# Reading an antibody interface on an anti-sigma factor antagonist

The target was an anti-sigma factor antagonist from Succinatimonas, possibly a single domain of the protein, and the binder was an antibody Fv.

Target sequence: MKITPENFEKYTILTVEGRVDATTAETFYTQTAEFLEKDNKPLLLDFSNLEYISSAGLRSVLKIAKNCQTKHLFFACFALQKPVADVFKFSGFNTIIKIFADKDSAIASLTC

Starting design: VH: EVQLVQSGAEVKKPGESLKISCKGSGYTFTDSFLHWVRQAPGQRLEWMGSIIPEYGVAAYNQKFKDRFVFSLDTSVSTAYLQISSLKAEDTAVYYCARDYDDYFDYWGQGTTVTVSS VL: DIQMTQSPSSVSASVGDRVTITCSASQGFSFILNWYQQKPGKAPKLLIYHTNKLQSGVPSRFSGSGSGTDFTLTISSLQPEDFATYYCQYNPAVFSTFGGGTKLEIK

Co-folded model of the target and the binder:
Amino acid sequence: MKITPENFEKYTILTVEGRVDATTAETFYTQTAEFLEKDNKPLLLDFSNLEYISSAGLRSVLKIAKNCQTKHLFFACFALQKPVADVFKFSGFNTIIKIFADKDSAIASLTC
Amino acid sequence: EVQLVQSGAEVKKPGESLKISCKGSGYTFTDSFLHWVRQAPGQRLEWMGSIIPEYGVAAYNQKFKDRFVFSLDTSVSTAYLQISSLKAEDTAVYYCARDYDDYFDYWGQGTTVTVSS
Amino acid sequence: DIQMTQSPSSVSASVGDRVTITCSASQGFSFILNWYQQKPGKAPKLLIYHTNKLQSGVPSRFSGSGSGTDFTLTISSLQPEDFATYYCQYNPAVFSTFGGGTKLEIK
Repeated sequence: MKITPENFEKYTILTVEGRVDATTAETFYTQTAEFLEKDNKPLLLDFSNLEYISSAGLRSVLKIAKNCQTKHLFFACFALQKPVADVFKFSGFNTIIKIFADKDSAIASLTC
Repeated sequence: EVQLVQSGAEVKKPGESLKISCKGSGYTFTDSFLHWVRQAPGQRLEWMGSIIPEYGVAAYNQKFKDRFVFSLDTSVSTAYLQISSLKAEDTAVYYCARDYDDYFDYWGQGTTVTVSS
Repeated sequence: DIQMTQSPSSVSASVGDRVTITCSASQGFSFILNWYQQKPGKAPKLLIYHTNKLQSGVPSRFSGSGSGTDFTLTISSLQPEDFATYYCQYNPAVFSTFGGGTKLEIK
């Protein structure tokens, strides 16, 4: 699992690659939480290279979403691959976490 | 030690309702997802759905979305399965199970429900 | 939806035999196939998770393998306590599908 940050003036994009499961979820949460504490900006997760997310991984995303909600920061995920998108839709996560088809639509939602 | 303890057996008539409880202990209740599984007499295991304890968000197998409601009370580390308008075909053993990392490592003992006129 | 086909539906075997149970998925998927043992009147017990990982406290005579659409559970030398029903499970995150089960009986 690899996280690549892009820090913009008005938001941060984190690209997540590989797998988020019980072996990687704490690292994923810790690194993401550090960017939130440091920058205190809207956070977008690029899931275009996320191949797998387990129930442990989903719980980490929920922790991040809760952290952003507490800080009144916008949080969204975008570009989910079909297997991951199906997990979010079936679980109802798409009703509590904003999901966008691509980067442009996620960024556009910030400027409405 | 992790334990899931379910409420006792139920004998009901068609048209009635019931609510099964599943109390978790030995772990932080919100750190795992919880699933409900049904097994009619002599039949296979049948996944009913899951619930995410921290948010109370439930996912249902399409077959069970009408009369079956998952809920929880995190203050007492307990999940609930409510079944309304009971039918004879609801006669089964109902299990709760903890999902740690895409596998069910702990199961409740099961709650036997008998629906007969 | 992914359908899980488990075979055989039943098998008769003797103590000491090697037993193999198969599970086939209707589509290829990631590596989240699990195996459970269930004895009459009891809740299922996890044996193998993530295709080939042995759960703590489960004897080493149990093993799992497979990839893509085809998965196997193997019992290398059957013991008296192994007579039970076995289920495979595809469990991606918040949803799950069980195979039809394989009943392992004394010959």

The site was mostly helical, with a hydrophobic patch (L58, L62, V87, F90, F93, I96) and basic R59 and K66. Helical S55 and the loop residues D21, Y52 and S54 offered polar groups. Numbering is sequential along each chain; binder residues are marked VH or VL, and unmarked residues are the target's.

All structures and binding effects here were computed, and none was measured. Each candidate was built on, and compared with, the incumbent, the best design up to that point.

## 1. VH D99→L

Computed binding went down. In CDR-H3, the aspartate had hydrogen-bonded to S55, whereas leucine could only rest against it. VH Y100 also lost its backbone hydrogen bond to R59. The serine hydroxyl probably needed a polar partner.

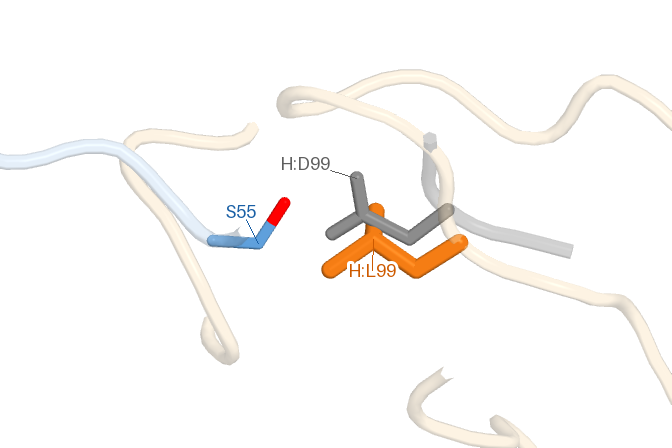
VH D99→L beside S55, with the old side chain gray, the new one orange and the target blue. These views use one predicted model apiece and draw its polar contacts as dashes; the text counts only contacts that most of the models share.

## 2. VH S32→K + VH F33→W + VH Y100→T

This combination lowered computed binding. In CDR-H1, lysine brought a positive charge near R59, while tryptophan kept the phenylalanine's contacts and added F93. In CDR-H3, threonine gave up the tyrosine's contact with A22 and its backbone hydrogen bonds to S55 and R59. Repulsion and lost bonds were both plausible causes, but neither was isolated.

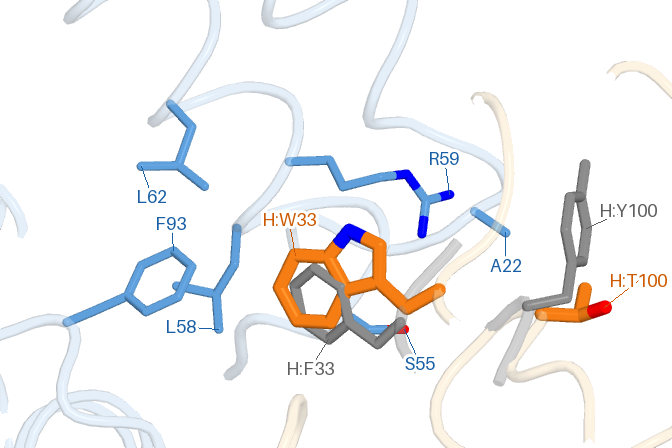
VH F33→W + VH Y100→T with A22, S55, L58, R59, L62 and F93.

## 3. VL S30→Y

Computed binding held steady. This CDR-L1 serine had only grazed Y52, whereas tyrosine lay against both Y52 and P83. The extra contact brought no evident benefit, and the starting design remained the incumbent.

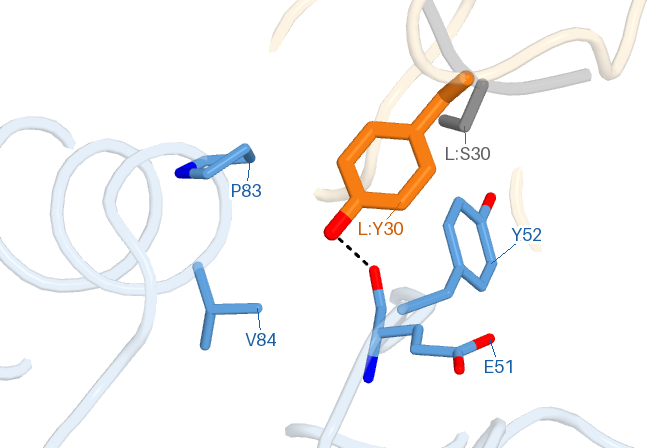
VL S30→Y near E51, Y52, P83 and V84.

## 4. VH T30→W

The replacement left computed binding about the same. Neither threonine nor tryptophan engaged the target consistently from this CDR-H1 position, so the larger ring apparently had nothing to bury itself against.

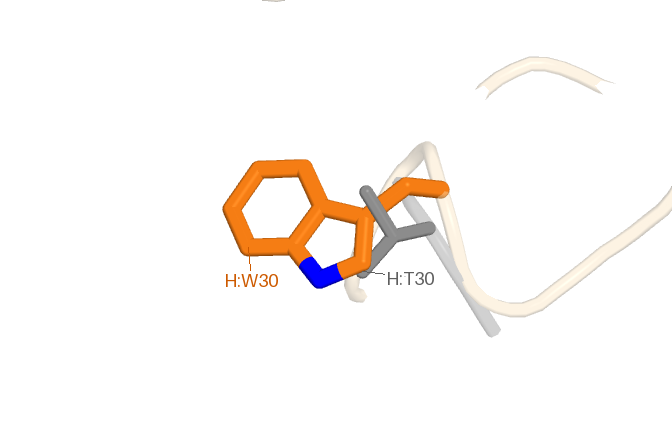
VH T30→W, with no target residue close enough to draw.

## 5. VL V94→A

Computed binding went up, and this candidate became the incumbent. Both valine and alanine sat against S91 from CDR-L3, so the contacts did not explain the gain. Removing the branched side chain may have let the loop fit more comfortably against the helix.

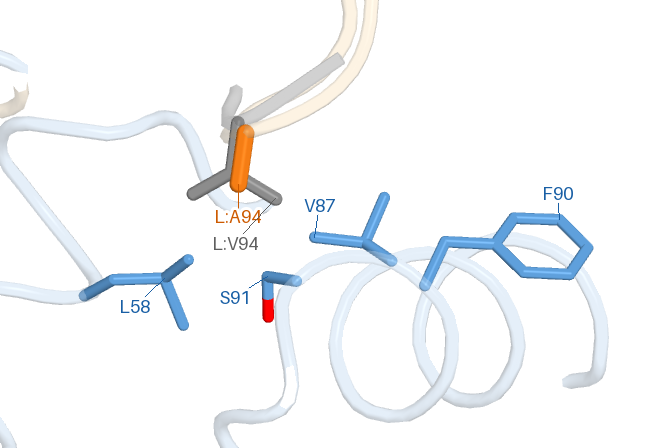
VL V94→A with L58, V87, F90 and S91.

## 6. VL S30→Y

On the new incumbent, computed binding was essentially unchanged. Tyrosine reached Y52 and P83, where serine had made no lasting contact. VL F29 also met P83, but VL F31 lost touch with R19. The replacement was not kept.

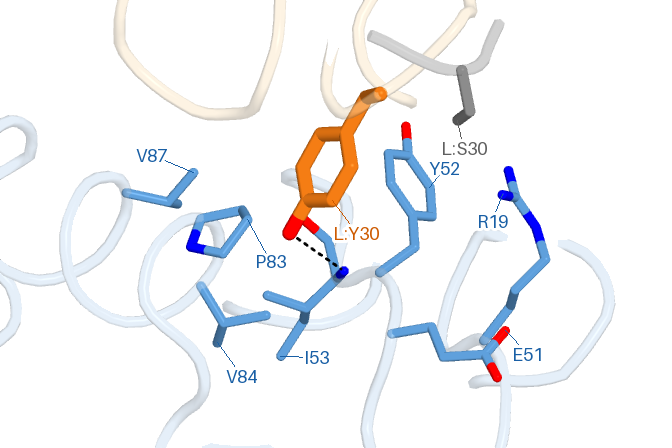
VL S30→Y among R19, E51, Y52, I53, P83, V84 and V87.

## 7. VH S32→Q + VH Y100→E + VL I32→Y

Together these made little difference to computed binding. Glutamine hydrogen-bonded to R59, and glutamate retained the backbone bond to R59 without forming a salt bridge. The CDR-L1 tyrosine preserved the isoleucine's contact with Y52 and added a hydrogen bond to D21. However, VH D101 lost contact with A56, and VL F31 with R19. Gains and losses may have cancelled, and the incumbent stayed.

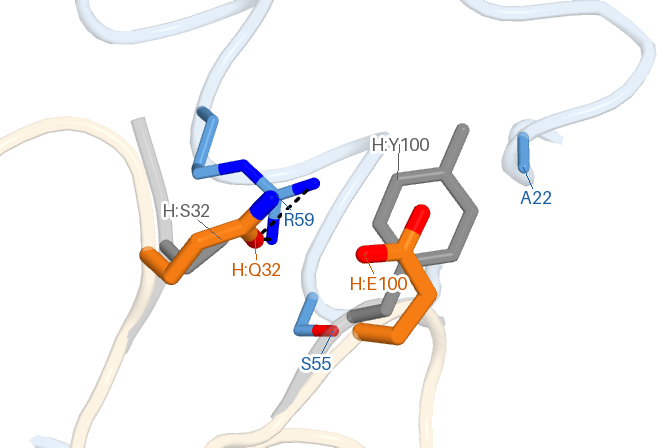
VH S32→Q + VH Y100→E near A22, S55 and R59.

## 8. VL F31→Y

Computed binding stayed level. Either ring lay against R19 and Y52 from CDR-L1, and the new hydroxyl added a hydrogen bond to R19. Such a bond can be worth little when it merely replaces one to water.

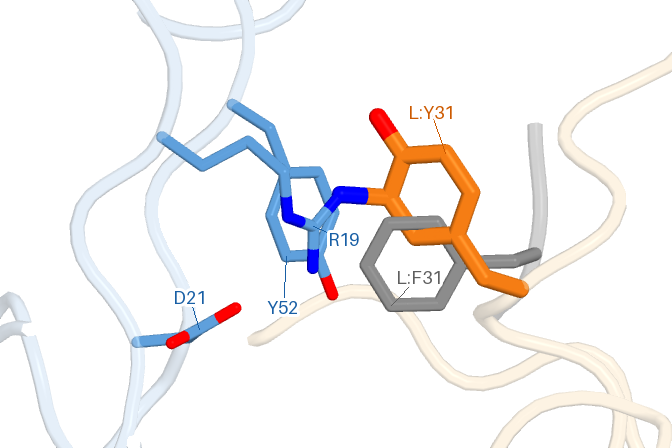
VL F31→Y beside R19, D21 and Y52.

## 9. VH Y55→S

There was no appreciable change in computed binding. The CDR-H2 tyrosine had covered L62 and I96, which serine only brushed. VH E54 came into contact with L62, perhaps compensating in part. The ring seemed dispensable, although the incumbent retained it.

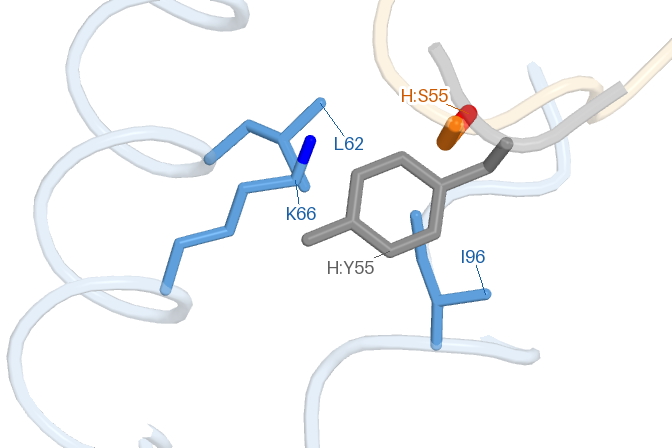
VH Y55→S with L62, K66 and I96.

## 10. VL S96→Y

Computed binding rose, making this the new incumbent. Neither side chain at this CDR-L3 position made persistent contact with the target. Elsewhere, VH F33 gained contact with L62, VH I52 with I96, and VL A93 with D86. The tyrosine may have acted indirectly, by adjusting how the loops or the two domains sat together.

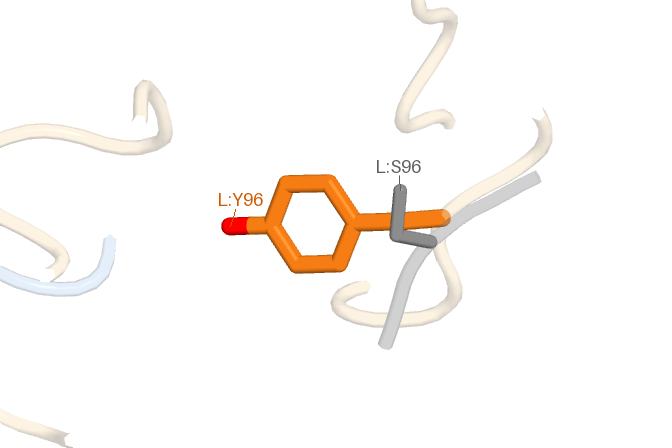
VL S96→Y, with no target residue near enough to show.

## 11. VH E54→D + VH V57→F + VL A93→L

With these replacements, computed binding fell. In CDR-H2, aspartate kept the salt bridge to K66, and phenylalanine met G92 and I96 as valine had. In CDR-L3, leucine retained D86 and F90 but lost V87.

VH F33 exchanged L62 for F93, VH I52 lost I96, and VH A59 lost S91. Added bulk may have disturbed the fit, though no single replacement could be blamed.

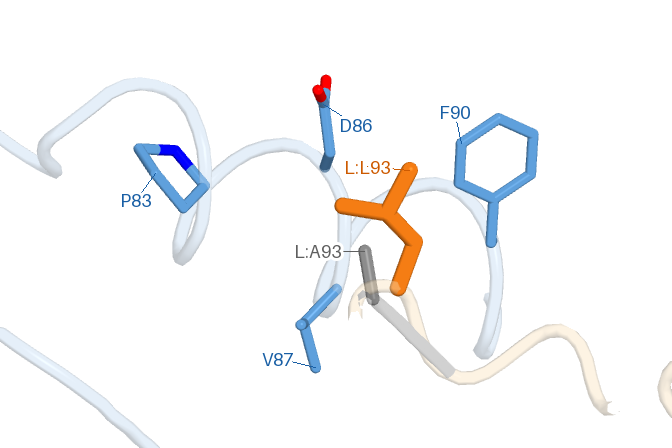
VL A93→L against P83, D86, V87 and F90.

## 12. VL S30→Y

Computed binding hardly moved. In this background, neither serine nor tyrosine stayed in contact with the target, suggesting that the ring's earlier contacts had been incidental.

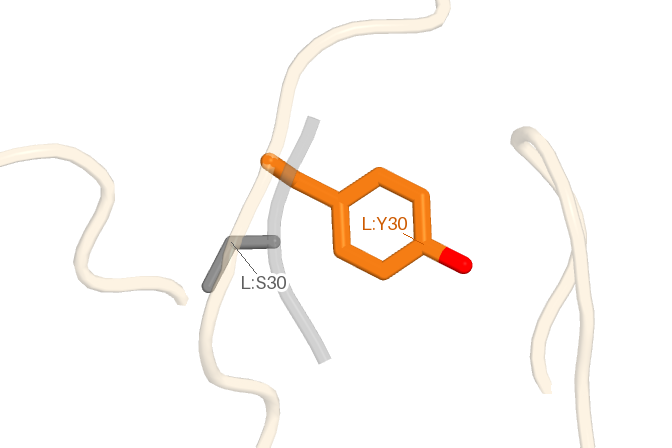
VL S30→Y, with no target residue within drawing range.

## 13. VH F33→E

This replacement sent computed binding down. The phenylalanine had nestled against S55, L58, R59 and L62, whereas glutamate touched only F93. VH D101 also lost contact with D21. Although R59 was nearby, no salt bridge formed, and a carboxylate was probably a poor substitute for a ring beside the leucines.

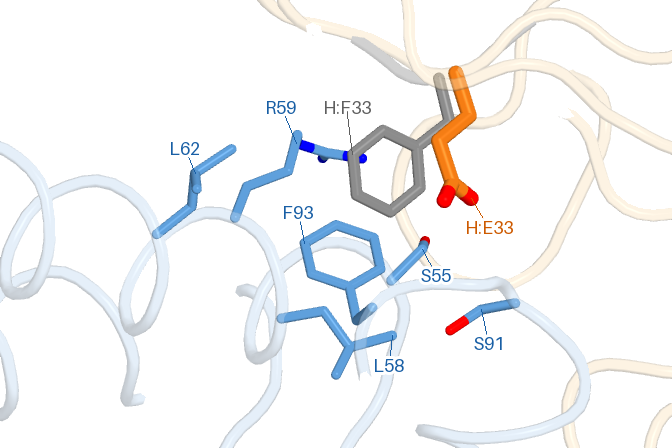
VH F33→E with S55, L58, R59, L62, S91 and F93.

## 14. VH S32→Y + VL T51→I + VL N91→V

Computed binding went up, and all three replacements passed into the incumbent. Tyrosine lay against R59, which serine had scarcely reached; aromatic rings often pair well with arginine. The VL positions, in CDR-L2 and CDR-L3, had no sustained target contact before or after.

VL A94 gained contact with F90, while VH D99 lost a backbone hydrogen bond to R59. The tyrosine offered the most direct explanation, but was never tested alone.

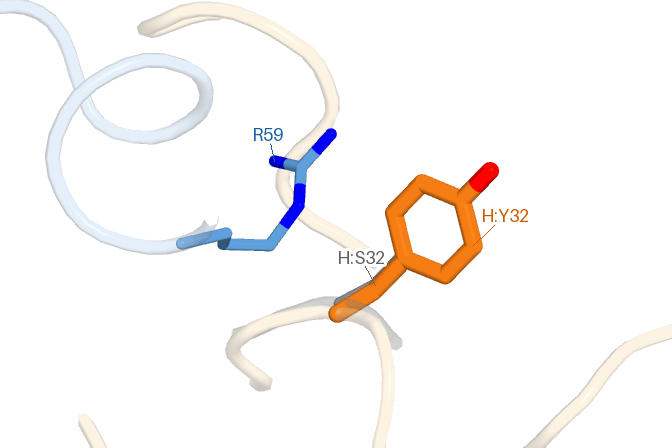
VH S32→Y beside R59.

## 15. VL S30→Y

Computed binding was again about the same. Neither residue settled against the target, and VL A94 lost its contact with F90. The incumbent stayed.

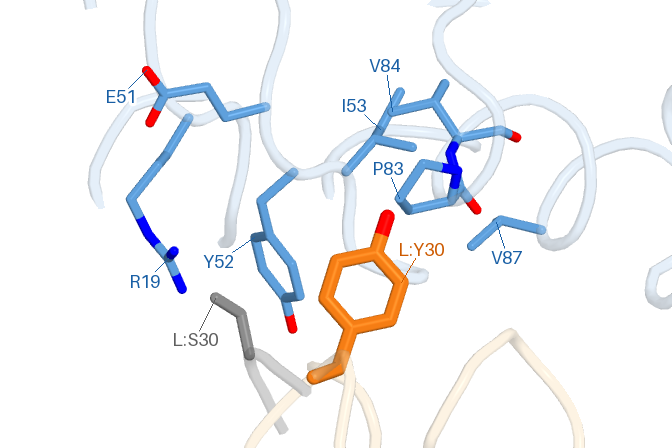
VL S30→Y with R19, E51, Y52, I53, P83, V84 and V87.

## What the target wanted from a binder

Candidate 14 was the best overall, carrying VH S32→Y + VL T51→I + VL N91→V + VL V94→A + VL S96→Y. Its computed binding was far above that of the start, and its interface was predicted with confidence.

Final design: VH: EVQLVQSGAEVKKPGESLKISCKGSGYTFTDYFLHWVRQAPGQRLEWMGSIIPEYGVAAYNQKFKDRFVFSLDTSVSTAYLQISSLKAEDTAVYYCARDYDDYFDYWGQGTTVTVSS VL: DIQMTQSPSSVSASVGDRVTITCSASQGFSFILNWYQQKPGKAPKLLIYHINKLQSGVPSRFSGSGSGTDFTLTISSLQPEDFATYYCQYVPAAFYTFGGGTKLEIK

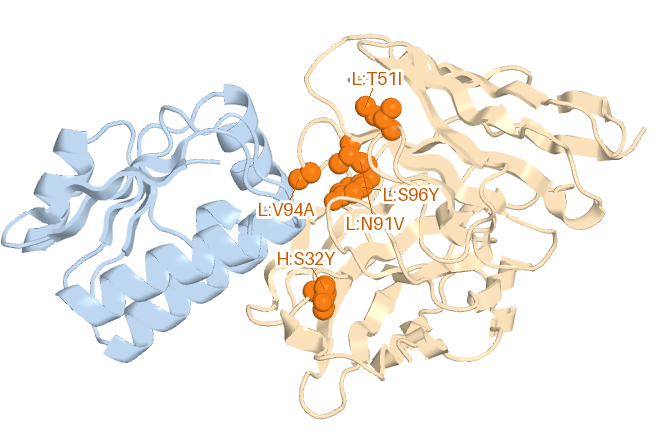
The final complex, with the target pale blue, the binder pale orange and the changed side chains as orange spheres.

The predictions favored a polar CDR-H3, with VH D99 hydrogen-bonding to S55. Acidic VH D101 and VH D102 extended that network to A22, Y52, S54 and S55, although neither was varied. Beside it, they favored aromatic VH F33 against L58, R59 and L62, and possibly a ring at VH 32 against R59. An acid at VH 54 paired with K66 in both forms tried.

Along the helix bearing V87, F90 and S91, the predictions favored alanine at VL 94, supported by tyrosine at VL 96, which stayed off the target. Compact residues at VL 93 and VH 57 were more tentative preferences.

The changes to avoid were leucine at VH 99, glutamate at VH 33 and, less certainly, a positive charge beside R59. Larger rings at VH 30 or VL 30, or an added hydroxyl at VL 31, brought no predicted gain.